The target was the probable Fe(2+)-trafficking protein of Salmonella paratyphi B: MSRTIFCTYLQRDAEGQDFQLYPGELGKRIYNEISKDAWAQWQHKQTMLINEKKLNMMNAEHRKLLEQEMVSFLFEGKDVHIEGYTPEDKK

The starting binder was an antibody Fv: VH: QVQLQQSGPRLVRPSQTLSLTCAISGDSITSGRSRWSWIRQSPSRGLEWLGRTFILGIVYNDYAVSVKSRITVNPDTSRNQFTLQLNSVTPEDTALYYCARTDRKSKSLAFDYWGQGTLVTVSS VL: QSALTQPASVSGSPGQSITISCTGTSSDVDKQSYVSWYQQHPDKAPKVLLYDLSKRPSGVSSRFSGSKSGNTASLTISGLQAEDQADYHCSSRHSDELLVFGGGTKLTVL

Folding the sequences together gives this model.
Amino acid sequence: MSRTIFCTYLQRDAEGQDFQLYPGELGKRIYNEISKDAWAQWQHKQTMLINEKKLNMMNAEHRKLLEQEMVSFLFEGKDVHIEGYTPEDKK
Amino acid sequence: QVQLQQSGPRLVRPSQTLSLTCAISGDSITSGRSRWSWIRQSPSRGLEWLGRTFILGIVYNDYAVSVKSRITVNPDTSRNQFTLQLNSVTPEDTALYYCARTDRKSKSLAFDYWGQGTLVTVSS
Amino acid sequence: QSALTQPASVSGSPGQSITISCTGTSSDVDKQSYVSWYQQHPDKAPKVLLYDLSKRPSGVSSRFSGSKSGNTASLTISGLQAEDQADYHCSSRHSDELLVFGGGTKLTVL
Repeated sequence: MSRTIFCTYLQRDAEGQDFQLYPGELGKRIYNEISKDAWAQWQHKQTMLINEKKLNMMNAEHRKLLEQEMVSFLFEGKDVHIEGYTPEDKK
Repeated sequence: QVQLQQSGPRLVRPSQTLSLTCAISGDSITSGRSRWSWIRQSPSRGLEWLGRTFILGIVYNDYAVSVKSRITVNPDTSRNQFTLQLNSVTPEDTALYYCARTDRKSKSLAFDYWGQGTLVTVSS
Repeated sequence: QSALTQPASVSGSPGQSITISCTGTSSDVDKQSYVSWYQQHPDKAPKVLLYDLSKRPSGVSSRFSGSKSGNTASLTISGLQAEDQADYHCSSRHSDELLVFGGGTKLTVL
């Protein structure tokens, strides 16, 4: 069953996640405010960051870096342009 | 200082397509923080939000139900502007048309900068 | 008819406080912080007064304040001045559409 939420990243009603996927209070915020589409965009950005910066998920400092980037991307509006995406007119 | 400059007045015949342009200075059409809307105002219906465009990786559009079948809003990244096309116009589309910006921080989707307005008359 | 109901007109005297209401369905106005207010002088574009219910942009006087009770948002103008004579519009997010405006209220300063 799908949930409709107001996605603060997209500023539109969109399909929310089925469950709280990220732990803690931040995970509750993501569940309530971030759509599946927005989460997918973050997942793409996260993959690029991991590969570009050669991050090791066993490293606590690297996990903290990713969490900071996640908050910035999803909630703070900084650097919301996703590299590698082509504007509509080039599809 | 963000400024929105609209194209000049239009006289359009019924069944034709209305085309308007909004040029942006002090901000970028590609800004991930900004959403770009068209709004019209008439004595009989007041203010009506028509639609918007914004770019977050891909181009997004949202359109009001009342015009959804006839409207297109497109960004023009090369000219730092965006356009309105409204097909098959009738005299009911006569209004003062505004372009406007929303900042992503606004949960109420407030329009913090407006163009000067463009009078559009649909008449034979 | 607009989905948001505003009185067609209100009036007040200089120095008084007045309130303009904006009433919608529970899905339109009952969500916290989702209302905006605009002031529009004749022959001018609307100018945002309040966003997110009660937040003022830089340059907007603290005489303008916003609140909500139930399905009704309110714009209060204290210390009414001649320059406040204008049209006032509310807008809200909408559960079935992105955004709707109220019908507008003409404020007359007597």

The site comprised a stretch from F6 to R12, the helical residues D37 and Q41, and parts of the segment from L74 to P87. Target residues are unprefixed, whereas H: and L: mark the heavy and light chains, each numbered sequentially. All structures and outcomes were computed, and none was measured experimentally.

At the start, H:R35, H:R52 and CDR-H3 converged on Q11, while H:D62 formed a salt bridge with R12. In CDR-H2, H:L56 lay against Y9, L10 and V80, and from the light chain L:R93 met F6.

In round 1, H:G57S + H:R104I was expected to enhance affinity greatly, and both swaps were kept. H:G57 in CDR-H2 had only grazed the target, whereas serine hydrogen-bonded to Q41. In CDR-H3, H:R104 had rested on Y9 and G77 and bonded to the backbone of F73 and L74. Isoleucine instead fitted against T8, Q11 and E76, preserving the main-chain bond to Q11. Either the new hydroxyl or the compact hydrophobic side chain could have been responsible.

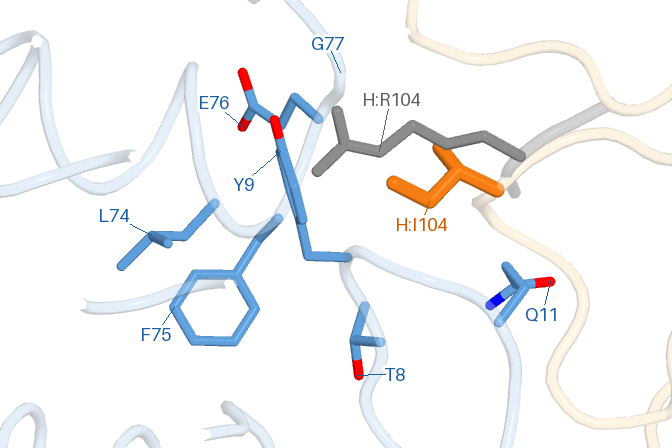
H:R104I is shown near T8, Q11 and E76, with the old side chain gray, the new one orange and target residues blue. Here and below, any dashes link polar atoms that lie close in one sampled model; the description keeps to bonds found in a majority of the models.

Round 2, H:S57G + H:I58K + H:Y60H, came out ahead in the prediction and became the best design so far. Glycine traded the Q41 bond for a main-chain bond to D79, histidine lost the tyrosine's bonds to D37 and Q41, and position H:58 remained peripheral. The binder shifted, allowing H:R33 to pair backbones with G77 and H:R35 to bond to Q11, which may have offset those losses.

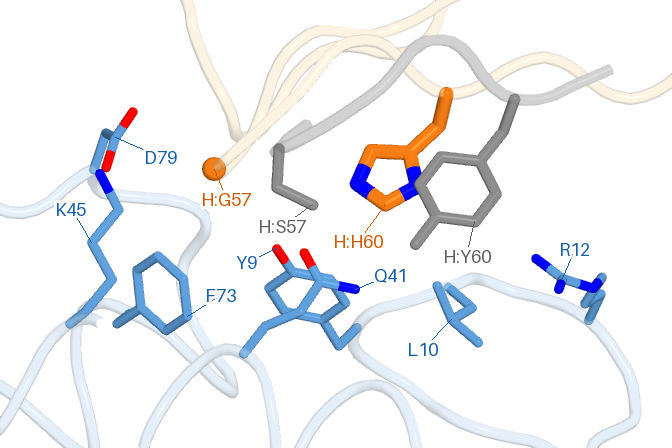
H:S57G and H:Y60H are shown with L10, Q41 and D79.

H:G57Y + H:K58A, in round 3, was predicted to be severely damaging and was discarded. Tyrosine exchanged the D79 bond for contacts with K45, F73, V80, I82 and Y85, and alanine met T86 and P87. However, the binder moved, and H:R52, H:F54 and H:L56 lost interactions with Q11, L10 and Y9, respectively. The ring may have gained its contacts by prising the loop away from this stretch.

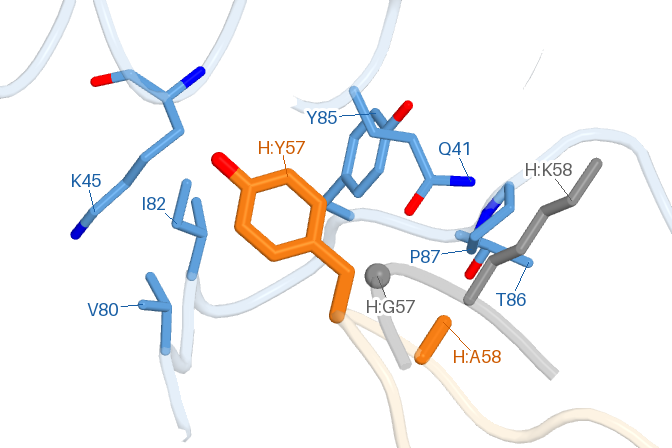
H:G57Y and H:K58A are shown with K45, V80, Y85 and P87.

Round 4 combined H:G57Y + H:L109F and fell far behind in the prediction. H:L109 had rested against F6 and Q11, and H:G57 had bonded to D79. The variant could not be placed reliably on the target, so crowding by the larger rings remained a conjecture.

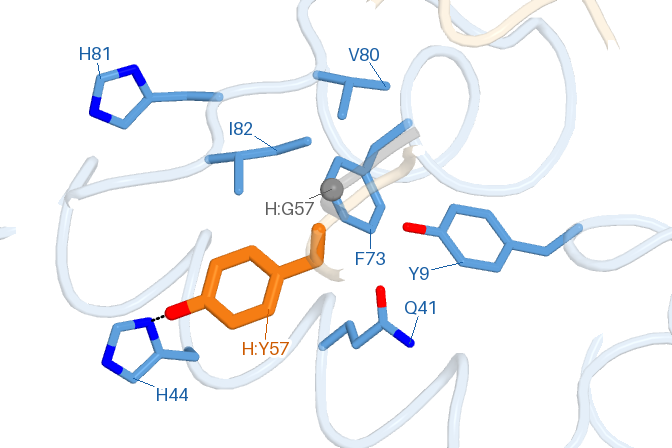
H:G57Y is shown with Y9, Q41, F73 and V80.

In round 5, H:R33N + L:R93L was expected to give a much weaker binder. The arginines had supplied the backbone pairing with G77 and the light chain's contact with F6. Both swaps removed positive charge, but without a trustworthy model of the complex the cause could not be traced.

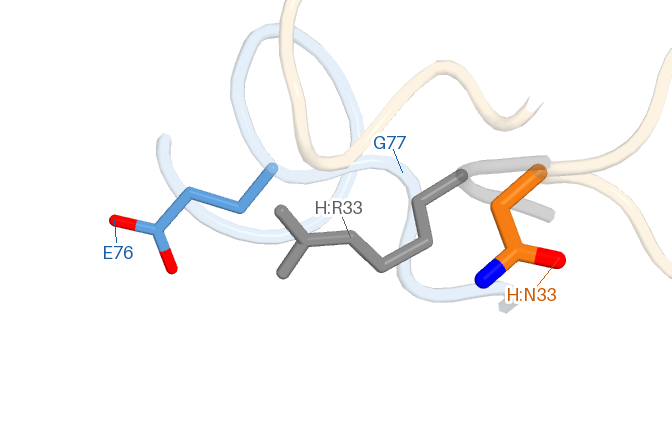
H:R33N is shown beside E76 and G77.

The swaps of round 6, H:I104Y + L:R93Y, were predicted to be tolerated without benefit and were not kept. H:Y104 lay on Q11 and bonded to the backbone of F75 and G77, replacing isoleucine's E76 contact and main-chain bond to Q11. L:Y93 retained F6 and extended to R12 and D13. Meanwhile H:R33 released G77 and H:R35 released Q11, so gains and losses plausibly cancelled.

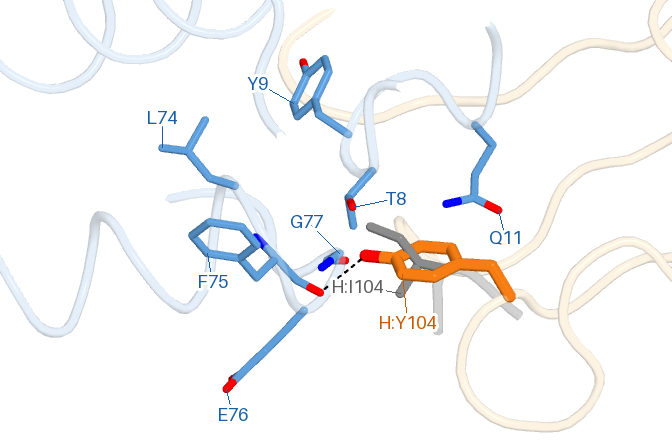
H:I104Y is shown with Q11, F75 and G77.

Round 7 restored two starting residues, H:H60Y + H:I104R, and was expected to reduce affinity sharply. In a shifted complex, tyrosine contacted L10 and R12 without recovering its bonds to D37 and Q41. Arginine left E76 for Y9, G77 and the backbone of F73 and K78, and H:R35 lost Q11. Together with round 1, this suggested that the long, charged side chain was poorly suited here, although it was never changed alone.

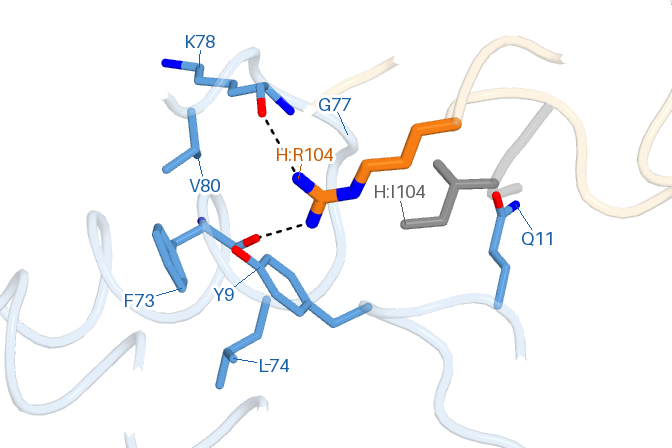
H:I104R is shown with Y9, F73, G77 and K78.

With H:G57S + H:H60Y, round 8 came out slightly ahead in the prediction and became the best design so far. Serine gave up the D79 bond to engage Q41 and Y85, while tyrosine covered L10 and again bonded to D37 and Q41, which its hydroxyl could presumably reach more easily than histidine could. Lost main-chain bonds from H:R33 to G77 and from H:L56 to Y9 may have limited the gain.

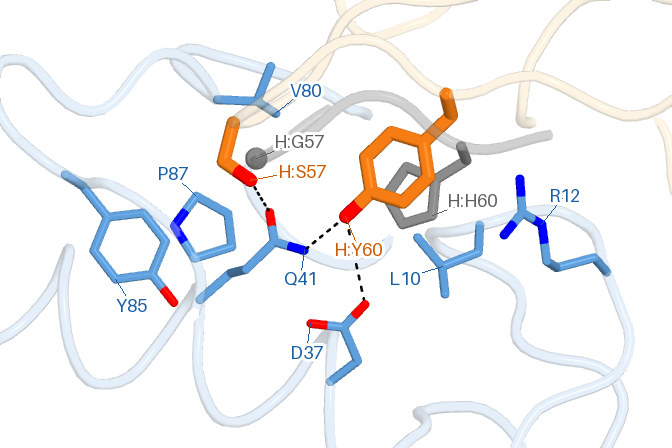
H:G57S and H:H60Y are shown with L10, D37, Q41 and Y85.

In round 9, H:I104P + L:D30G was predicted to be highly damaging. Proline kept a main-chain bond to Q11 but contacted G77 instead of E76, while H:T30 lost H81, H:R52 lost L10 and H:L56 lost V80. Its rigid ring may have distorted CDR-H3. Position L:30 made no lasting target contact in either form, though an indirect effect was possible.

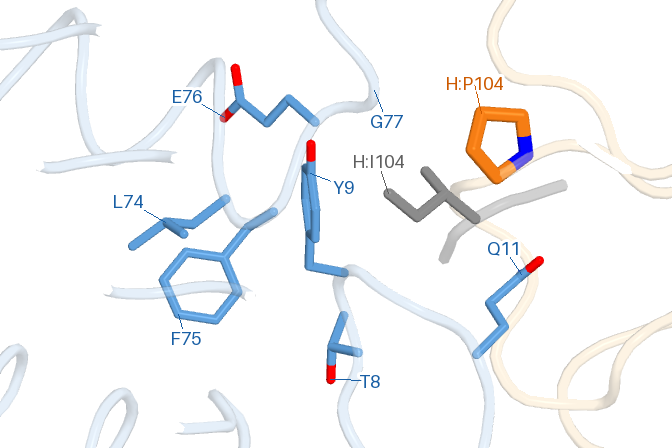
H:I104P is shown with Q11, E76 and G77.

Round 10, H:R52N + H:I104T, was expected to yield a far weaker binder. H:R52 had bonded to the backbone of L10 and Q11 despite lying near the like charge of R12, and H:I104 had touched E76. No dependable arrangement emerged for the variant. Asparagine may have been too short to replace those bonds, but the threonine could also have contributed.

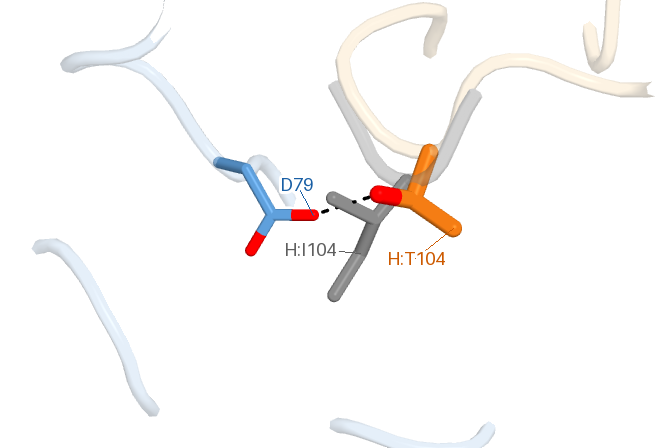
H:I104T is shown near D79, with the earlier binder superimposed on the new placement.

For H:T30Y + H:S57W in round 11, predicted affinity was essentially unchanged, and neither swap was retained. H:Y30 preserved the main-chain bond to H81 and also leaned against that residue. Tryptophan still bonded to Q41 and touched P87 and K90 rather than Y85, while H:Y60 lost its bond to D37. Position H:57 could therefore accept a large ring, so size alone did not explain the results with tyrosine.

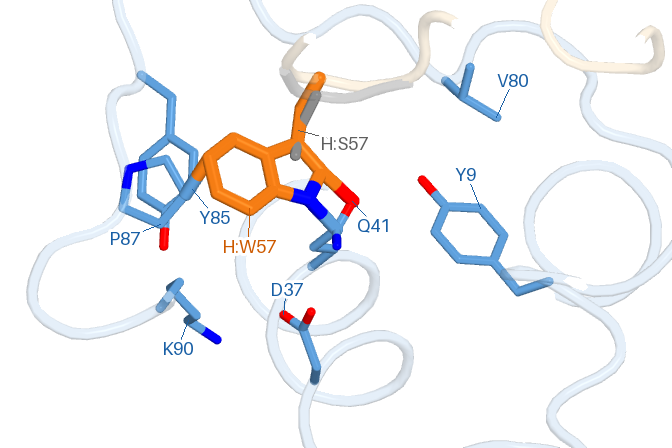
H:S57W is shown with Q41, Y85, P87 and K90.

Round 12, H:T30S + L:L53A, drew level in the prediction and was not adopted. Serine maintained the H81 bond, as befitted an interaction made by the main chain, and neither residue at L:53 engaged the target consistently. Added contacts from H:S57 and H:K58 to Y85 brought no evident benefit.

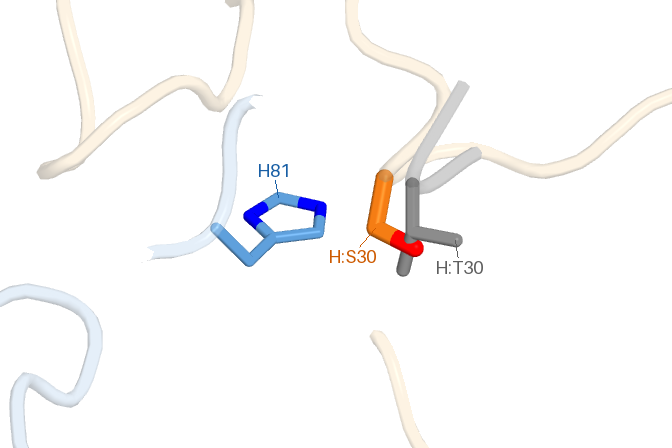
H:T30S is shown beside H81.

In round 13, H:G32V + L:S95K was expected to reduce affinity substantially. Valine, like glycine, only skimmed the region around G77, and lysine brushed D13 where serine had made no stable contact. These marginal contacts explained little. Elsewhere, bonds from H:T30 to H81, H:R35 to Q11 and H:R52 to L10 disappeared, perhaps because CDR-H1 needed the conformational freedom of glycine.

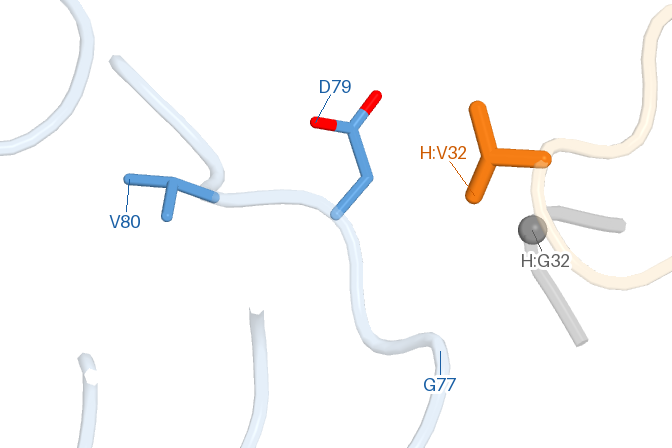
H:G32V is shown with G77, D79 and V80.

Round 14, H:N61E + H:I104H + L:S95A, was predicted to be neutral, leaving the best design so far in place. Glutamate retained the main-chain bond to R12, histidine retained that to Q11, and alanine scarcely reached D13. Contact between H:104 and E76 was lost, as were the H:Y60 bond to Q41 and the H:L109 contact with F6. New H:R33 contacts along E76 to K78 may have compensated.

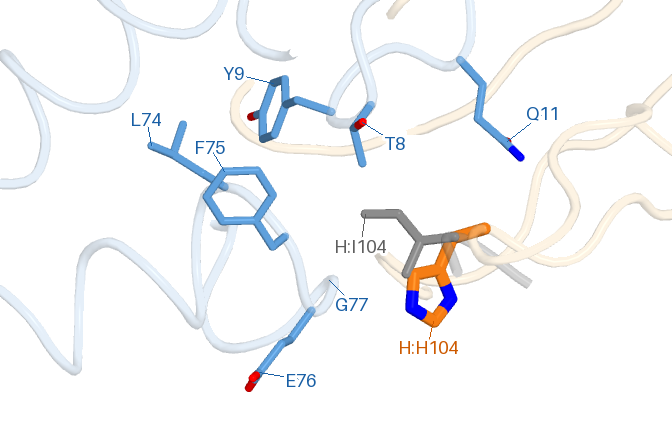
H:I104H is shown with T8, Q11 and E76.

The best design overall was that of round 8: VH: QVQLQQSGPRLVRPSQTLSLTCAISGDSITSGRSRWSWIRQSPSRGLEWLGRTFILSKVYNDYAVSVKSRITVNPDTSRNQFTLQLNSVTPEDTALYYCARTDIKSKSLAFDYWGQGTLVTVSS VL: QSALTQPASVSGSPGQSITISCTGTSSDVDKQSYVSWYQQHPDKAPKVLLYDLSKRPSGVSSRFSGSKSGNTASLTISGLQAEDQADYHCSSRHSDELLVFGGGTKLTVL

It carried H:G57S + H:I58K + H:R104I and was expected to be a far stronger binder than the start, with a confidently modelled interface. It differed from the round 1 design only by H:I58K, implying a predicted benefit from lysine that its sparse contacts did not explain.

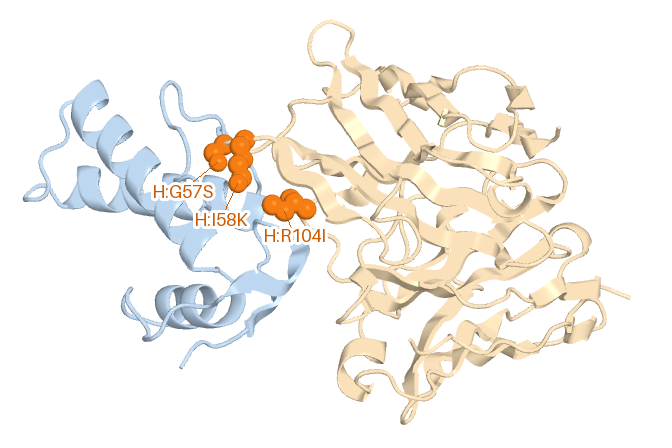
The final complex is shown with the target pale blue, the binder pale orange and the side chains that differ from the start as orange spheres.

Taken together, the predictions favored a binder that held the stretch from Y9 to R12. This hold came from the long hydrogen-bond donors H:R35 and H:R52, the main chain of CDR-H3 and an acidic H:D62 opposite R12. Hydrophobic side chains at H:54, H:56 and H:109 covered L10, Y9, V80 and F6, while serine at H:57 and tyrosine at H:60 together supplied hydroxyls for the polar patch of Q41 and D37. Isoleucine was the preferred residue at H:104, although variants with tyrosine or histidine kept pace, and H:30, which bonded through its main chain, accepted small and large side chains alike.

The predictions disfavored designs with arginine, proline or threonine at H:104, tyrosine at H:57, valine at H:32, or asparagine in place of H:R33 or H:R52, though each was tested only alongside another swap. New contacts at the edge of the site generally brought no predicted gain when the hold around Q11 loosened.